The target is an EthD family reductase from Alkalihalobacterium, possibly a single domain of it, and the binder is a 68-residue helical minibinder.

Target sequence: MAKLLVVYDQPTNKEGFDAHYFGTHIPLAEKLPNVKSVQANRVLGVQNSDLNPYLVVQIEFDNMEELNQNMGSPQGKELTADGKNLMEFISKPPTIMIVD

Starting binder: SAEDSYGLAEYILGHYVVDEEQFERNERFFERLIRNLAEAGVDPEFVRSLREAAEEVLAELRRELEEQ

Predicted structure:
């Protein structure tokens, strides 16, 4: 099991972020050839942290080799490139974590 | 393929690189990731290929930063 965990802080433009993320970015992630799941959840509360997160996204793969292969696929490169389009709606890059 | 070997390296090392500070943060993250994968017993050949891919990705990113 290997997961990409991506945390977006509060967007500078929530409406633009939501429209692009769910209308374009998530569909690109779902096109990954061997992705097990894609989940996106709004953050409803944070305790004991100075972070102000907005959305937590989890992309699940069978293992690290599958994660690497999927991100290197044509679909994965398209997904990565779309990250630049999200920069219009956010003030800083998302935090990424790789977890088992 | 060789392209498949680059996937994670490109994603991590290229993560929102807009200046030297972000570039260095991405490098530190990648170095820690490689170490953790090796300690977790991930296939040594995969770890080696990921490290090799990173060298090429880092070289490309450095050229891009210099052009800014």

The site spans helices and strands of the target. The helices supply nonpolar residues such as Met64, Leu67, Met71 and Met87, alongside polar Glu65, Asn68 and Thr80. The strands add Leu4, Ile96 and Ile98. At the start, the binder meets this surface with Leu8 and Tyr11 from its first helix, His15 and Tyr16 from the following loop, several side chains from its second helix, and Phe46 from its third.

All structures and outcomes here come from computation, with nothing measured by experiment. Each variant makes one substitution in the best design so far and is compared with that design.

## Lysine at position 46

When lysine is introduced in place of the binder's Phe46, predicted binding is weakened. The phenylalanine, in the third helix, lies against the target's Met64, Glu65 and Asn68. With lysine, the model finds no reliable placement for the binder. A positive charge might seem a good match for Glu65, but covering the nonpolar Met64 probably matters more. Phenylalanine stays.

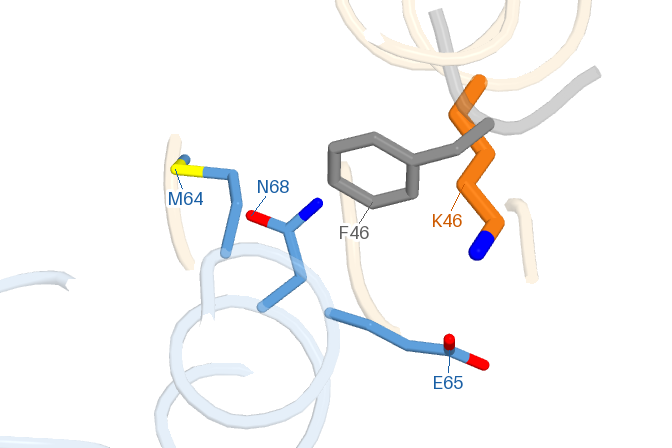
Lysine in place of Phe46 near the target's Met64, Glu65 and Asn68, with the old side chain gray, the new one orange and target residues blue. Dashes in these pictures mark polar contacts in a single prediction; a bond that most other predictions lack is treated as absent in the text.

## Arginine at position 6

The variant with arginine in place of the binder's Tyr6 comes out as a better binder in the prediction. Both side chains, on the first helix, only graze the target's Asn68, and elsewhere the binder's Tyr16 loses a hydrogen bond to the backbone of the target's Gly83. These contacts do not explain the gain, though arginine may suit a largely exposed position. Arg6 is carried forward.

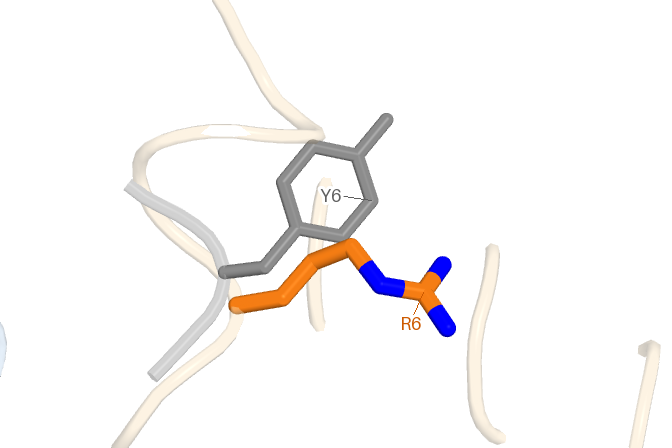
Arginine in place of Tyr6, with no target residue near enough to be drawn.

## Proline at position 46

With proline substituted for the binder's Phe46, the hold on the target should weaken. Proline still reaches the target's Met64 but gives up Glu65 and Asn68. The first helix shifts its contacts too: the binder's Leu8 trades the target's Asn68 and Ile98 for Met71. Proline is nonpolar, but it is probably too short to fill this space and may strain the third helix. The substitution is dropped.

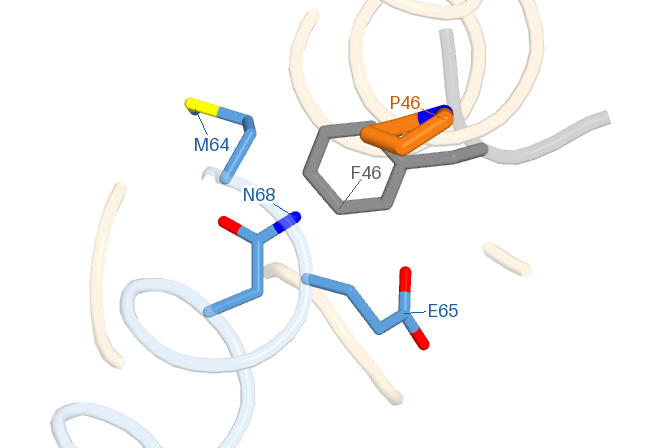
Proline in place of Phe46, shown with the target's Met64, Glu65 and Asn68.

## Isoleucine at position 5

According to the model, isoleucine in place of the binder's Ser5 sharply lowers affinity. In the best design so far, this first-helix serine makes a backbone hydrogen bond to the target's Asn68, while the variant has no dependable bound structure. Isoleucine has the same backbone groups, so the likely trouble is its branched, nonpolar side chain crowding a close polar contact. Serine is kept.

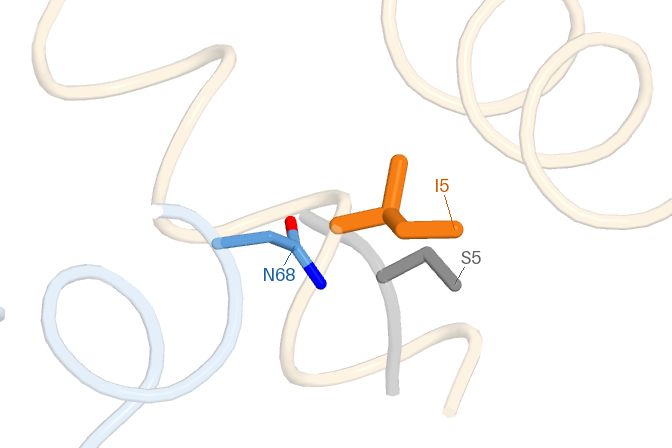
Isoleucine in place of Ser5, beside the target's Asn68.

## Tyrosine at position 46

If tyrosine replaces the binder's Phe46, binding is expected to go down steeply. The packing against the target's Met64, Glu65 and Asn68 gives way to an uncertain placement of the whole binder. Tyrosine differs only by a hydroxyl, which suggests that this spot lacks either the room or a hydrogen-bonding partner for a polar tip on the ring. The design keeps Phe46.

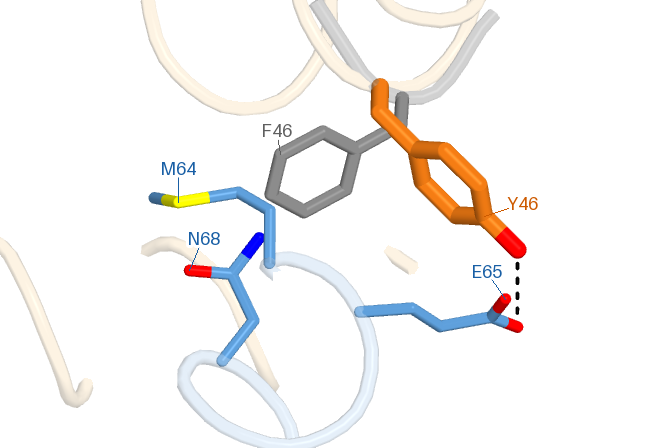
Tyrosine in place of Phe46, with the target's Met64, Glu65 and Asn68.

## Tyrosine at position 43

With tyrosine in place of the binder's Asp43, predicted binding falls a long way. The aspartate sits in the loop before the third helix, close to the like-charged Glu65 of the target. Removing that repulsion looks attractive, yet the model can no longer settle on a complex. Perhaps aspartate helps shape the loop, or the ring is too bulky here. Asp43 remains.

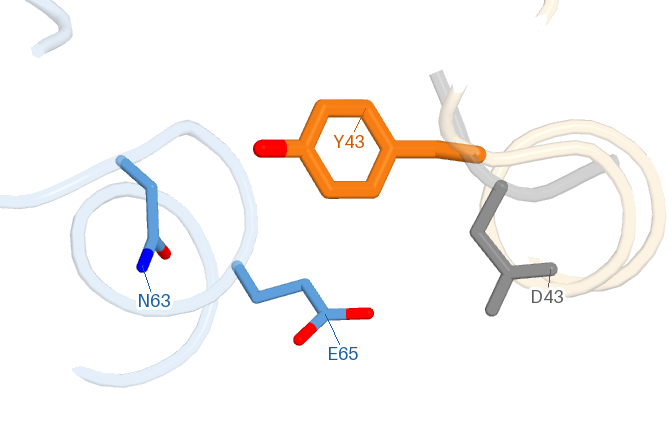
Tyrosine in place of Asp43, near the target's Asn63 and Glu65.

## Methionine at position 46

When methionine takes the place of the binder's Phe46, modelled binding is improved. It touches the same target residues, Met64, Glu65 and Asn68, and its flexible, nonpolar chain may fit them more comfortably than a rigid ring.

Elsewhere, the binder's Ser5 gains a hydrogen bond to the target's Asn68, and His15 picks up the target's Lys84. The binder's Leu8 gains the target's Met71 while losing Ile98 and its backbone bond to Asn68. Several of these shifts also appeared with proline, so they are unlikely to explain the gain alone. Met46 joins Arg6 in the best design so far.

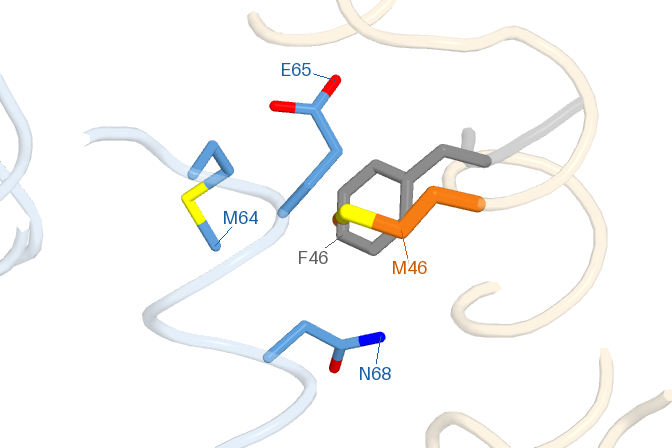
Methionine in place of Phe46, alongside the target's Met64, Glu65 and Asn68.

## Arginine at position 11

The variant carrying arginine in place of the binder's Tyr11 is predicted to be a much poorer binder. From the first helix, the tyrosine reaches the target's Leu4, Met71, Leu79, Thr80 and Ile96, bridging strands and helices. With arginine, no trustworthy complex emerges. A broad ring suits this mostly nonpolar pocket, where burying a charge would probably be costly. Tyr11 is retained.

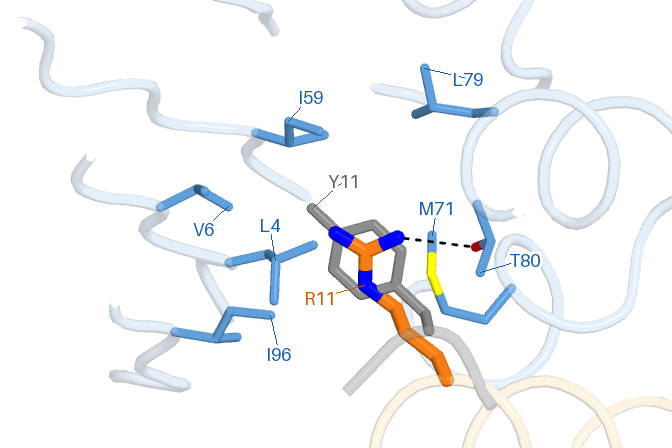
Arginine in place of Tyr11, among the target's Leu4, Val6, Ile59, Met71, Leu79, Thr80 and Ile96.

## Isoleucine at position 42

With isoleucine substituted for the binder's Val42, binding should persist essentially unchanged. Either branched side chain rests against the target's Met64 from the loop before the third helix. The neighboring Asp43 loses its packing and backbone hydrogen bond with the target's Glu65, at no evident net cost. The extra carbon seems to add little, and valine stays.

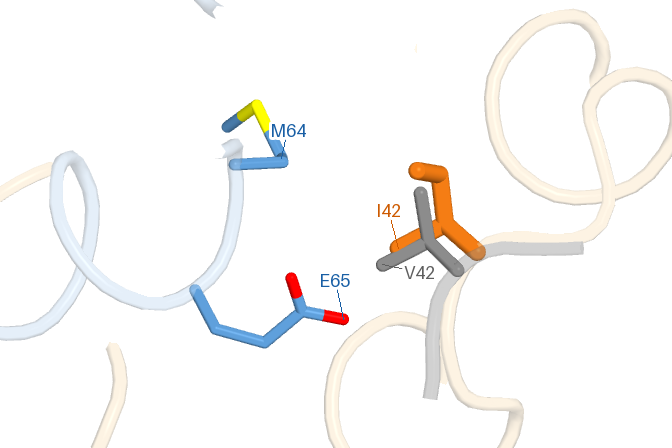
Isoleucine in place of Val42, near the target's Met64 and Glu65.

## Serine at position 4

In the model, serine in place of the binder's Asp4 lowers affinity. The aspartate, early in the first helix, only brushes the target's Asn68, whereas serine sits firmly against it. The closer contact does not explain the loss. One possibility is that a negative charge near the start of the helix helps stabilize it. Asp4 is kept.

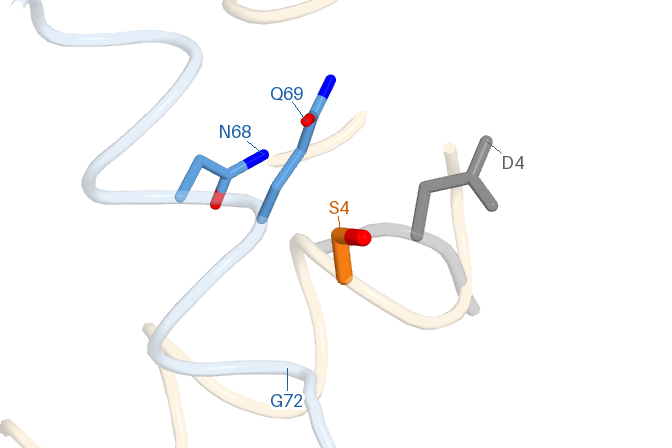
Serine in place of Asp4, with the target's Asn68, Gln69 and Gly72.

## Histidine at position 46

If histidine replaces the binder's Met46, predicted binding goes down sharply. Histidine keeps the target's Met64 and Glu65 but lets go of Asn68. The binder's Leu37 and Val42 also come away from Met64, and its Leu8 from Asn68. As with tyrosine, a ring bearing polar atoms seems a poor fit, and here the surrounding packing loosens as well. Methionine holds its place.

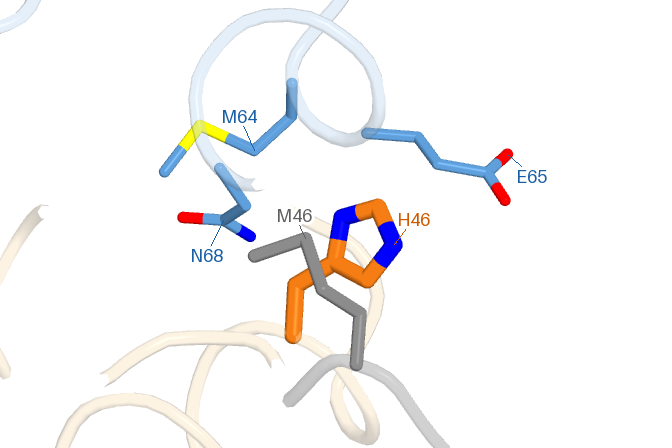
Histidine in place of Met46, shown with the target's Met64, Glu65 and Asn68.

## Isoleucine at position 29

With isoleucine in place of the binder's Phe29, computed binding rises. By now this second-helix phenylalanine only skims the target's Ile96, and isoleucine makes no lasting contact with the target at all. Further along, the binder's Leu37 moves from the target's Met64 to Ile98, which the binder's Leu33 leaves, and Asp43 loses its backbone bond to the target's Glu65. The benefit is probably indirect, with the smaller side chain letting the helix settle differently. Ile29 is carried forward with Arg6 and Met46.

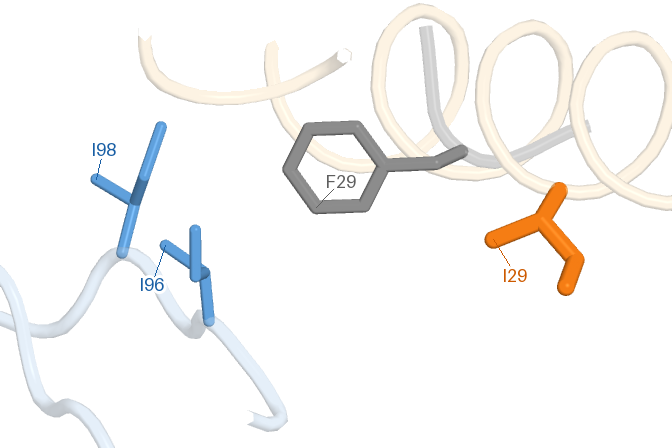
Isoleucine in place of Phe29, with the target's Ile96 and Ile98.

## Proline at position 15

When proline is introduced in place of the binder's His15, predicted binding is left about the same. Histidine leans on the target's Lys84 from the loop after the first helix. Proline keeps that contact and adds the target's Met87. The loop apparently tolerates a rigid residue, but the added contact brings no clear benefit, so His15 stays.

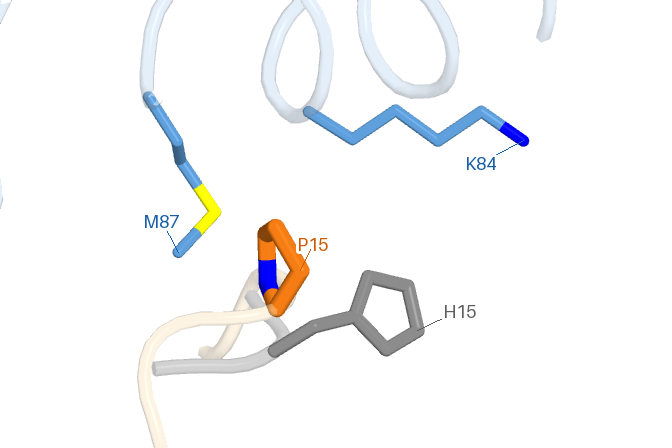
Proline in place of His15, beside the target's Lys84 and Met87.

## Isoleucine at position 46

The variant with isoleucine in place of the binder's Met46 is modelled as an equivalent binder. At this stage methionine contacts the target's Met64 and Asn68, and isoleucine reaches both along with Glu65. Since a branched chain does about as well, a moderate size and nonpolar character probably count for more than methionine's sulfur or flexibility. The design continues with Met46.

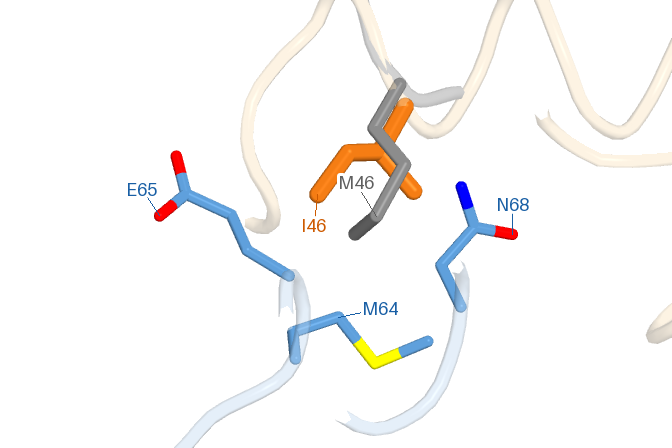
Isoleucine in place of Met46, near the target's Met64, Glu65 and Asn68.

## Arginine at position 10

With arginine substituted for the binder's Glu10, binding should weaken greatly. Both residues, on the first helix, make only glancing contact with the target's Thr80. The variant even gains a salt bridge from the binder's Glu3 to the target's Lys77, and the binder's Asp4 settles against the target's Asn68 and Gln69. Those additions do not account for a loss. Reversing the charge may be unfavorable near a target helix that carries Lys77 and Lys84. Glu10 remains.

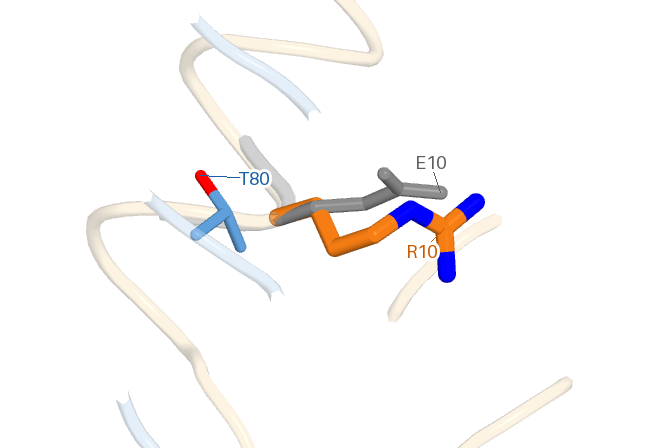
Arginine in place of Glu10, next to the target's Thr80.

## Phenylalanine at position 5

The model indicates that phenylalanine in place of the binder's Ser5 greatly lowers affinity. Serine's hydrogen bond to the target's Asn68 is replaced by simple packing. The binder's Asp4 gains a backbone bond to that asparagine, but Met46 loses touch with it. As with isoleucine, a bulky nonpolar group seems to disturb the close fit around Asn68. Serine is retained.

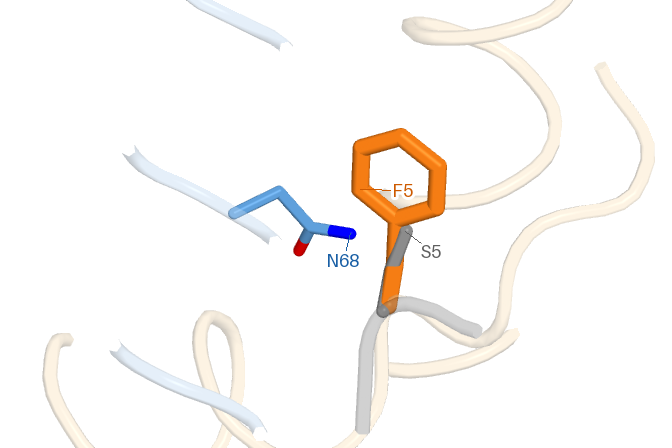
Phenylalanine in place of Ser5, with the target's Asn68.

## Lysine at position 10

If lysine replaces the binder's Glu10, binding is expected to go down. Contact with the target's Thr80 stays marginal, and the binder's Glu3 and Asp4 gain the same contacts as in the arginine variant. The loss is smaller than with arginine, but both results point toward a positive charge being unwelcome here, or the negative one being useful. The glutamate is kept.

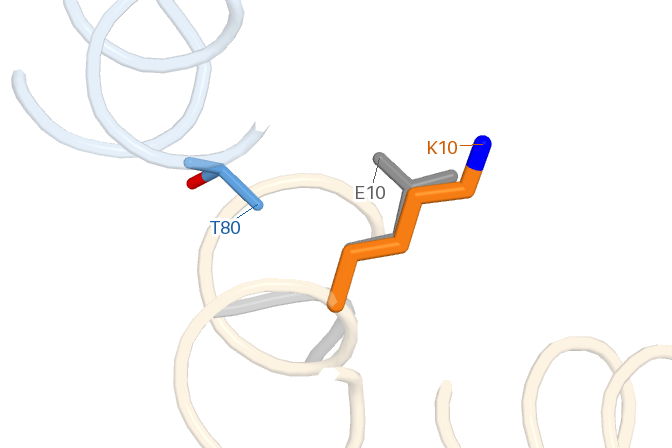
Lysine in place of Glu10, near the target's Thr80.

## Aspartate at position 5

With aspartate in place of the binder's Ser5, predicted binding falls steeply. Aspartate still hydrogen bonds to the target's Asn68, and the binder's Leu33 regains the target's Ile98, so the contacts offer no explanation. The bond alone is evidently not enough. Isoleucine, phenylalanine and aspartate are all larger than serine, which suggests limited room, and aspartate may also pay for bringing a charge into the interface. Ser5 stays.

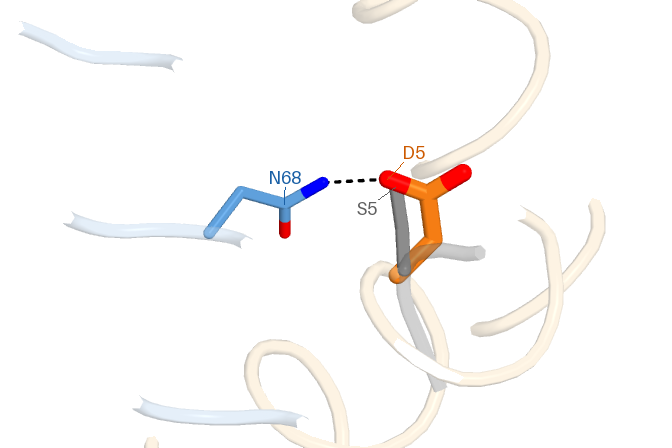
Aspartate in place of Ser5, beside the target's Asn68.

## What the target wants from a binder

The best design overall has arginine in place of Tyr6, isoleucine in place of Phe29 and methionine in place of Phe46. It is predicted to bind far better than the starting design, and the model is confident of its interface.

Final binder: SAEDSRGLAEYILGHYVVDEEQFERNERIFERLIRNLAEAGVDPEMVRSLREAAEEVLAELRRELEEQ

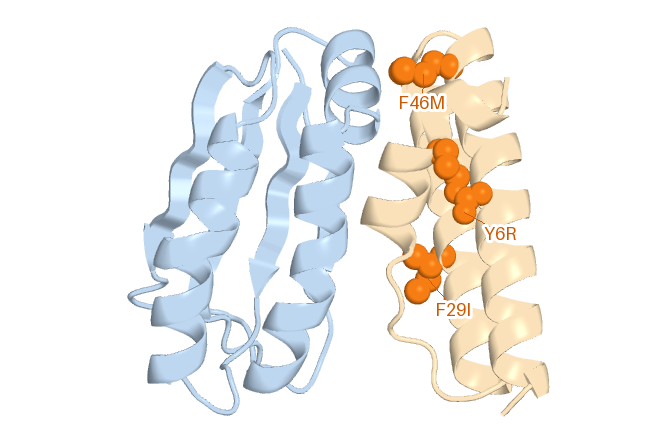
The whole final complex, with the target pale blue, the binder pale orange and the side chains that differ from the start as orange spheres.

The predictions favor a largely nonpolar interface with a close polar contact at the target's Asn68. On the binder's first helix, that means a small, neutral serine at position 5 to make the hydrogen bond, and the aromatic Tyr11 against the target's Leu4, Met71, Thr80 and Ile96. Between them, the binder's Leu8 covers the target's Leu67, Asn68 and Met71. The binder's Tyr16 adds packing on the target's Met87 and Pro93, and its Leu37 on the target's Ile98, though neither these two nor Leu8 was varied.

Over the target's Met64, the predictions favor medium-sized nonpolar side chains: methionine or isoleucine at binder position 46, supported by valine or isoleucine at 42. Position 15 accepts histidine or proline against the target's Lys84. Arg6 and Ile29 help with little or no direct contact, so positions off the main interface deserve attention too.

The changes the predictions disfavor are polar rings, lysine or proline at binder position 46, larger side chains at 5, and arginine at 11. They also argue for keeping the acidic Asp4, Glu10 and Asp43, since every replacement tried for them lowers modelled binding, even when it adds contacts or removes an apparent charge repulsion.